Engineer: What is the target?

Analyst: An HTH LytTR-type domain-containing protein from Capnocytophaga, possibly just one domain of it. The site is mostly strands, bordered by loops and helical residues. All structures and binding effects here are computed estimates, untested by experiment.

Engineer: The target sequence is: MYVEAILNPNYVLMTQEGTYLVEYLIGEVVFTTSISRAMIFTDLHVAHRFKTLLYERFRIKVSVNTYIY

The starting binder, a nanobody, is: QVQLQESGGGLVQAGGSLRLSCAASGRTFSEYPMGWFRQAPGKEREFVATVARLVNFPVYADFVKGRFTLSRDNAKNMVYLQMNSLKPEDTAVYYCGAKKGDLITTRISAYSYWGQGTQVTVSS

The two are predicted to dock like this:
């Protein structure tokens, strides 16, 4: 078990349908059902900014979930 | 590996509705993420809507603004696009596309299989 990972977790953006954000480009998004391919966020504030962008641009709702990789 | 045929296009007045259908044939319909794309005269083909292979996770282009609804019926090998509140700007040939792999993407270059298209014309 990685104690540092528990204290400083990573984050992923997950939809209720069980998909994860992989890539965000202007006008384009990529999602996956495989968490191992998900975009990893180390900064919670950055993750929440992407959550806002996904809703504003694509009307996609995500949750910011902790991920211990 | 999959063959696609669009139908349901036609001439409609602005504010009207159309329902496009995409019939898929082949052995592995449920293995493909699917999507709708369109191409207006003089423009490049652009993303409209896509849905994942096994989950109901539709993604829509920004210009759709809640007017279109994509659905998928794996039992019938059908993908549908319900188009409401149509505008003259929606005039285009609409294409059904399918891609290999499990990524859900709005990127047109990722799609490998295409139908021949169905014309939608929206008059003012």
């Amino acid at each position: 078990m990685y104690v540092e990972a528990i204290l400083n977790p990573n984050y992923v953006l997950m939809t209720q349908e069980g998909t994860y954000l992989v890539e965000y480009l202007i006008g384009e998004v990529v999602f996956t059902t495989s968490i191992s391919r998900a975009m990893i966020f180390t900064d919670l504030h950055v993750a929440h900014r992407f959550k806002t962008l996904l809703y504003e641009r694509f009307r996609i709702k995500v949750s910011v979930n902790t991920y211990i990789y | 590996q999959v063959q696609l045929q669009e139908s349901g296009g036609g001439l409609v007045q602005a504010g009207g509705s159309l329902r496009l259908s995409c019939a898929a044939s082949g052995r592995t319909f449920s293995e493909y993420p699917m999507g709708w794309f369109r191409q207006a005269p003089g423009k490049e083909r652009e993303f409209v809507a896509t849905v994942a292979r096994l989950v109901n996770f539709p993604v829509y282009a920004d210009f759709v603004k809640g007017r279109f609804t994509l659905s998928r019926d794996n039992a019938k090998n059908m993908v549908y696009l319900q188009m409401n509140s149509l505008k003259p700007e929606d005039t285009a040939v609409y294409y059904c596309g399918a891609k290999k792999g499990d990524l859900i993407t709005t990127r047109i270059s990722a799609y490998s299989y295409w139908g021949q298209g169905t014309q939608v014309t929206v008059s003012s």

Numbering runs sequentially along each chain. Where do they meet?

Analyst: The binder's CDR3 pairs backbone to backbone with target Val29 and Phe31, while CDR2 rests against a patch including target Phe31 and Ile60. Each change is made to the best design so far, the reference.

Engineer: Pro58 in CDR2 has no steady target contact. Is binding impaired by Pro58→Thr?

Analyst: Not at all; predicted binding is enhanced, making this the reference. Threonine has no steady contact either, so contacts don't explain the gain.

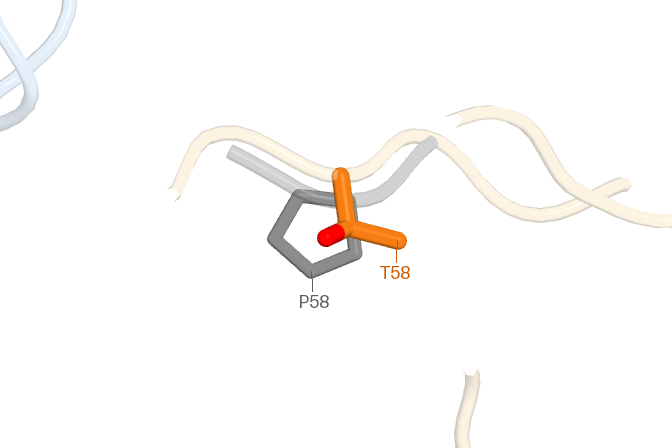
Pro58→Thr, with no target residue near enough to draw; close-ups show old side chains gray, new ones orange and target residues blue. Only one of the repeated predictions is pictured each time, with dashes for its possible hydrogen bonds; the discussion ignores those that don't recur across predictions.

Engineer: In CDR2, Val55 grazes target Glu17, Thr19 and Thr33, while Phe57 lies against target Thr15, Glu17, Thr19, Phe31 and Ile60. Is binding preserved, improved or reduced following Val55→Leu/Phe57→Leu?

Analyst: Sharply reduced in the prediction, with no reliable binding position. Leucine may cover that broad patch less well than a ring, though either change could be responsible.

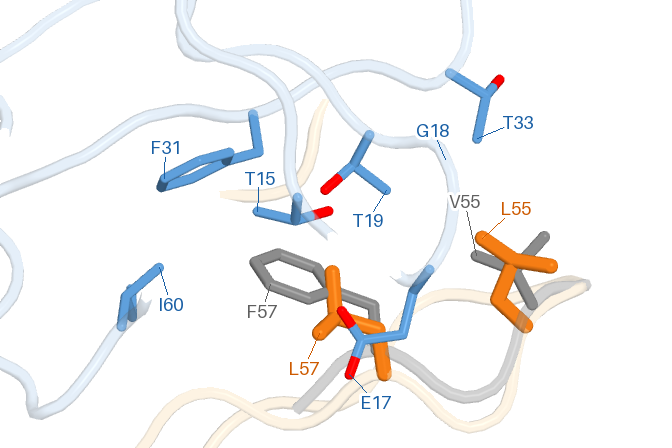
Val55→Leu/Phe57→Leu overlaid on the earlier pose, near target Thr19, Phe31 and Ile60.

Engineer: In CDR3, Thr106 hydrogen-bonds to target Val29's backbone, and Arg107 forms salt bridges with target Glu23 and Glu28. Is Thr106→Tyr/Arg107→Asn an improvement?

Analyst: No, it's a large predicted step backward, and the binder's placement becomes uncertain. Bulk at the paired strand and the lost charge are both plausible causes.

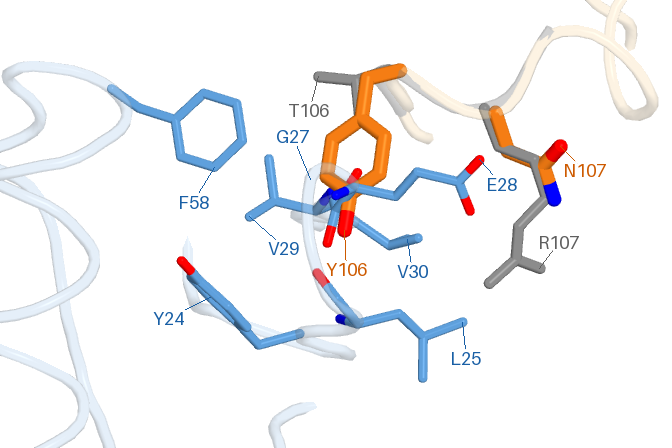
Thr106→Tyr/Arg107→Asn overlaid on the earlier pose, near target Glu28, Val29 and Val30.

Engineer: CDR3's Leu103 touches target Val30, Thr32 and Arg37; Ile104 packs and backbone-pairs with target Phe31. With Phe57 also changed, is binding preserved in Phe57→Leu/Leu103→Gly/Ile104→Phe?

Analyst: No, modelled binding is greatly reduced, with no convincing complex. Glycine may loosen the strand, but three contact residues change together.

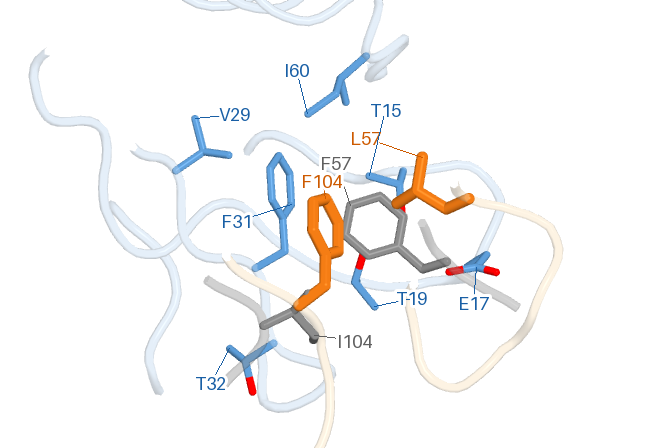
Phe57→Leu and Ile104→Phe near target Thr19, Phe31 and Ile60.

Engineer: Tell me whether Phe57→Pro/Leu103→Gln/Ile104→Glu, at those same contacts, affects binding.

Analyst: It seems to: predicted binding weakens drastically, and no dependable pose emerges. Losing the ring and two hydrophobic side chains probably undermines the packing.

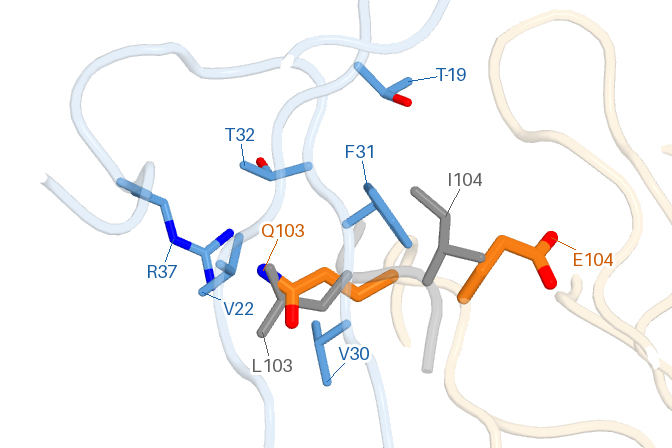
Leu103→Gln and Ile104→Glu near target Val30, Phe31 and Arg37.

Engineer: CDR2's Val59 now contacts target Phe58 and Ile60. How does Val59→Ile stack up against the reference?

Analyst: Ahead in the prediction, so it carries forward. Isoleucine touches target Val29, Phe31 and Ile60; its extra carbon probably fills this hydrophobic patch better.

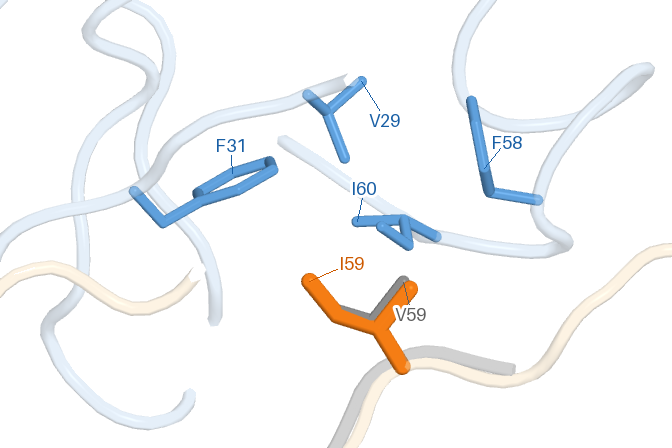
Val59→Ile among target Val29, Phe31, Phe58 and Ile60.

Engineer: Is binding impaired by Arg107→Leu, where arginine pairs with the two target glutamates?

Analyst: Yes, impaired in the model. Leucine only brushes target Glu28. Binder Val55 also loses contact with target Thr33, and binder Thr105 its hydrogen bond to target Val29. This acidic spot apparently prefers a polar partner.

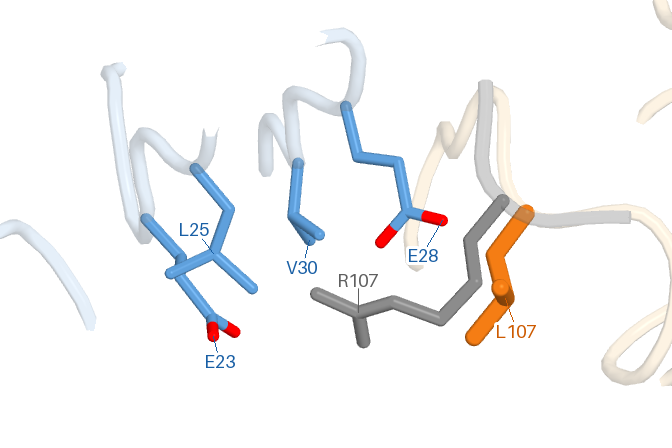
Arg107→Leu near target Glu23 and Glu28.

Engineer: CDR2's Asn56 skims target Glu17, Leu103 lies beside target Arg37, and Arg107 has its salt bridges. Is binding preserved, improved or reduced following Asn56→Arg/Leu103→Asp/Arg107→Tyr?

Analyst: Predicted to improve, so all three stay. Asp103 gains a salt bridge to target Arg37 and a hydrogen bond to target Thr32. Tyr107 hydrogen-bonds to target Glu23 and rests on Glu28 and Val30, while binder Thr106 gains a bond to that Glu28. Arg56 still only skims the target. The new polar pairings plausibly help, but none is isolated.

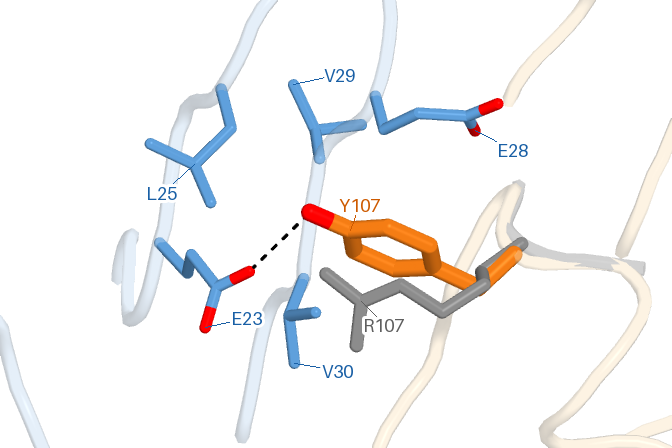
Arg107→Tyr near target Glu23, Glu28 and Val30.

Engineer: Ile59 sits against target Val29, Phe31, Phe58 and Ile60. Is Ile59→Ser an improvement?

Analyst: No, it's a major computed setback, with no trustworthy pose. Small, polar serine probably leaves that hydrophobic patch unfilled.

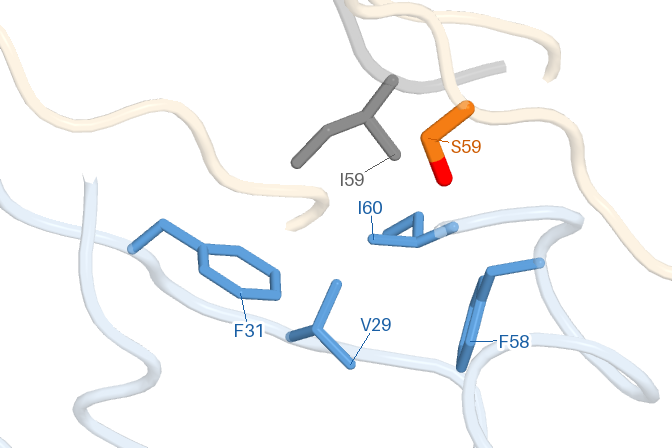
Ile59→Ser near target Val29, Phe31, Phe58 and Ile60.

Engineer: Val55 touches the target lightly, and Ile104 pairs with target Phe31. Is binding preserved in Val55→Ala/Ile104→Leu?

Analyst: No, predicted binding falls steeply, and the binder finds no clear position. Both changes remove beta-branching, which generally favors strands, but their effects can't be separated.

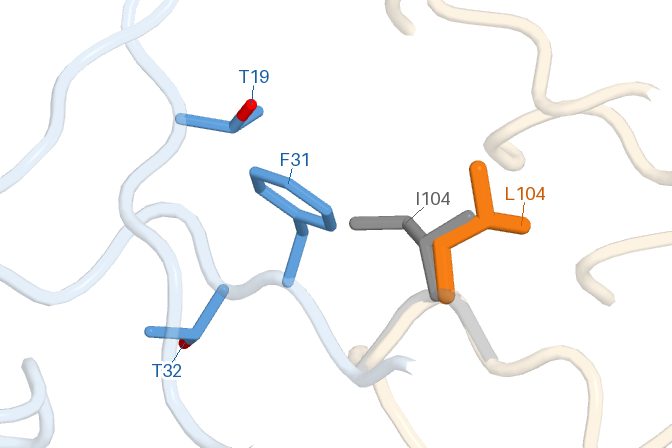
Ile104→Leu near target Thr19, Phe31 and Thr32.

Engineer: Asp103 bridges to target Arg37, next to Ile104 on target Phe31. Tell me whether Asp103→Asn/Ile104→Val affects binding.

Analyst: It seems to: modelled binding weakens. Valine keeps the Phe31 contacts and asparagine the bond to target Thr32, but the salt bridge disappears. That is the likeliest cost, though valine may contribute.

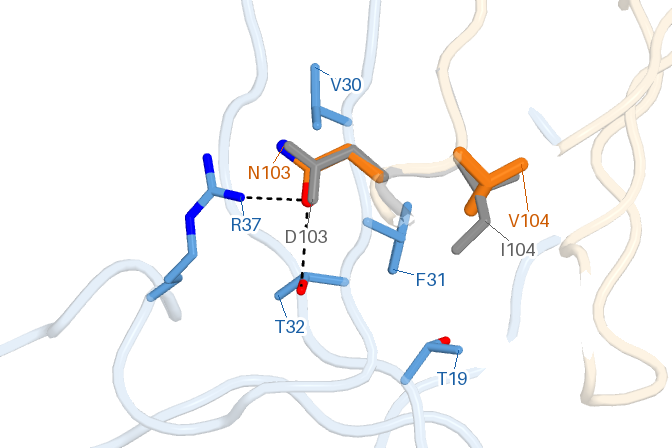
Asp103→Asn/Ile104→Val near target Phe31, Thr32 and Arg37.

Engineer: Neither CDR1's Pro33 nor CDR2's Leu54 steadily touches the target. How does Pro33→Asn/Leu54→Thr stack up?

Analyst: Ahead on predicted binding; it becomes the reference. Asn33 makes no steady contact and Thr54 just grazes target Thr33. However, binder Val55 now packs against that threonine, and binder Asp102 backbone-pairs with it. Ile104's side chain trades target Phe31 for Thr32, and Ile59 also leaves Phe31. The benefit may come indirectly, through the loops resettling.

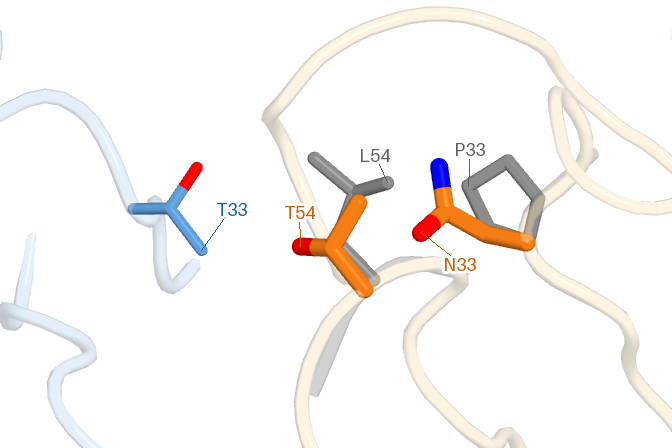
Pro33→Asn/Leu54→Thr, with target Thr33.

Engineer: Phe57 covers its broad patch, Asp103 holds target Arg37, and Tyr107 bonds to target Glu23. Is binding impaired by Phe57→Trp/Asp103→Trp/Tyr107→His?

Analyst: Yes, severely, according to the prediction. Trp57 keeps the same partners, but Trp103 loses the salt bridge and hydrogen bond, and His107 bonds to target Glu28 instead. Asp102's pairing with target Thr33 also goes. Extra bulk apparently cannot replace those polar links.

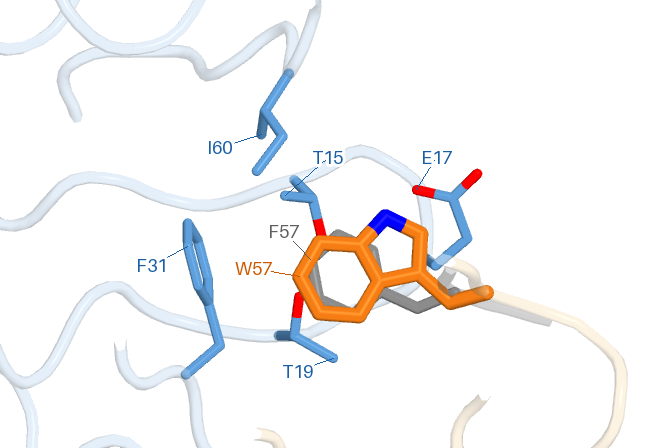
Phe57→Trp against target Thr15, Glu17, Thr19, Phe31 and Ile60.

Engineer: CDR3's Asp102 bonds through backbone to target Thr32 and Thr33, and Tyr107 spans target Glu23, Glu28 and Val30. Is binding preserved, improved or reduced following Asp102→Val/Tyr107→Arg?

Analyst: Reduced in the model. Val102 keeps the backbone bonds and Arg107 restores both salt bridges, but its contact with target Val30 goes, as does Thr106's bond to target Glu28. Tyrosine may fit better here, or valine may carry the cost.

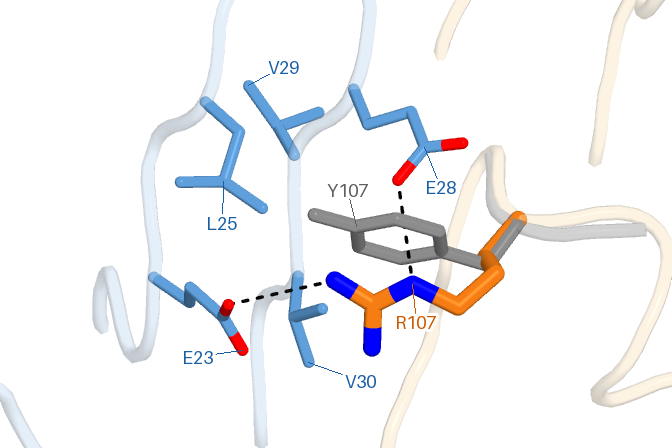
Tyr107→Arg near target Glu23, Glu28 and Val30.

Engineer: Ile104 now rests on target Thr32; CDR3's Thr105 touches target Val30 and hydrogen-bonds to target Val29's backbone. Is Ile104→Val/Thr105→Tyr an improvement?

Analyst: No, it's a predicted step backward. Val104 keeps its backbone pairing but loses the Thr32 contact, and Tyr105 keeps Val30 but loses the hydrogen bond. Either loss could matter.

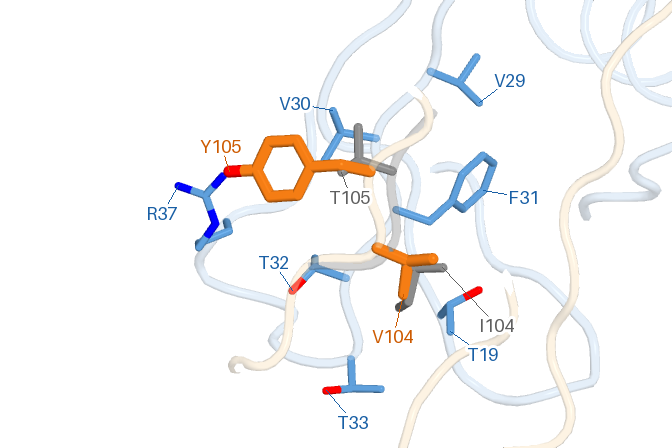
Ile104→Val/Thr105→Tyr near target Val29, Val30 and Thr32.

Engineer: Thr54 grazes target Thr33, Ile59 contacts target Val29, Phe58 and Ile60, and Thr105 bonds to that Val29. Is binding preserved in Thr54→Ile/Ile59→Leu/Thr105→Asn?

Analyst: No, computed binding is much reduced. Ile54 packs against target Thr33 and Leu59 trades target Phe58 for Phe31, while Asn105 loses the hydrogen bond and makes only faint contact. That loss is a plausible cause, though not isolated.

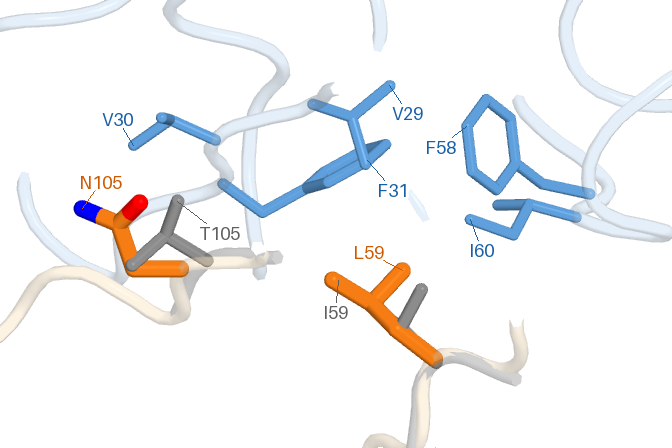
Ile59→Leu and Thr105→Asn near target Val29, Val30, Phe31 and Ile60.

Engineer: Tell me whether Asp102→His, at the backbone link to target Thr32 and Thr33, affects binding.

Analyst: It seems to: predicted binding weakens greatly, leaving no credible pose. Valine kept those bonds, so histidine's ring may fit poorly, though the contacts don't establish why.

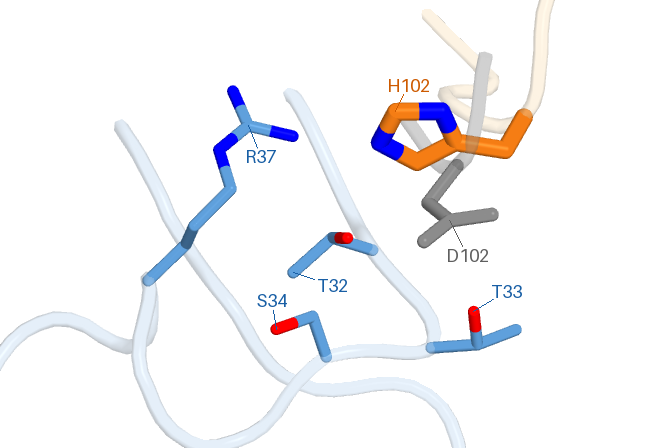
Asp102→His near target Thr32, Thr33, Ser34 and Arg37.

Engineer: Which design comes out best?

Analyst: The one carrying Pro33→Asn/Leu54→Thr/Asn56→Arg/Pro58→Thr/Val59→Ile/Leu103→Asp/Arg107→Tyr. Its predicted binding is far better than the start's, with a confidently modelled interface that includes a salt bridge from framework Asp62 to target Arg57.

Its sequence is: QVQLQESGGGLVQAGGSLRLSCAASGRTFSEYNMGWFRQAPGKEREFVATVARTVRFTIYADFVKGRFTLSRDNAKNMVYLQMNSLKPEDTAVYYCGAKKGDDITTYISAYSYWGQGTQVTVSS

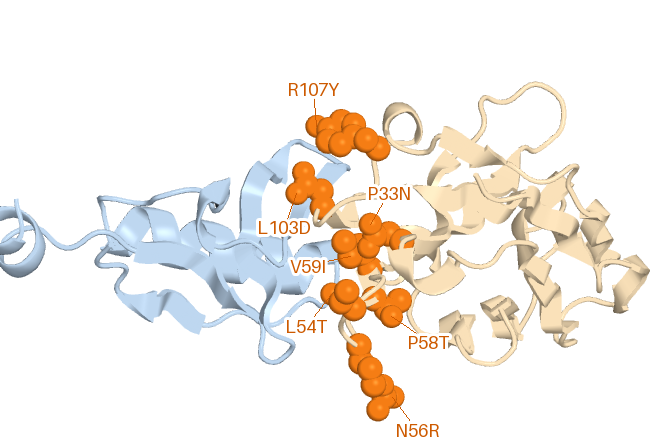
The final complex, with target pale blue, binder pale orange and changed side chains as orange spheres.

Engineer: What does this target want from a binder?

Analyst: The predictions favor a CDR3 that pairs with the target backbone from Val29 to Thr33. On the binder, that means Asp102, an acidic Asp103 facing target Arg37, beta-branched Ile104, and hydrogen-bonding threonines at 105 and 106. Position 107 suits tyrosine, offering both a ring and a hydroxyl to the surface around target Glu23. In CDR2, they favor aromatic Phe57 and hydrophobic Ile59 beside target Ile60.

They disfavor serine at 59, histidine at 102 and leucine at 107, each tried alone. Evidence from combined changes is less certain, but argues against removing the ring at 57, the charge at 103, or the side chains at 104 to 106 that support the paired strand.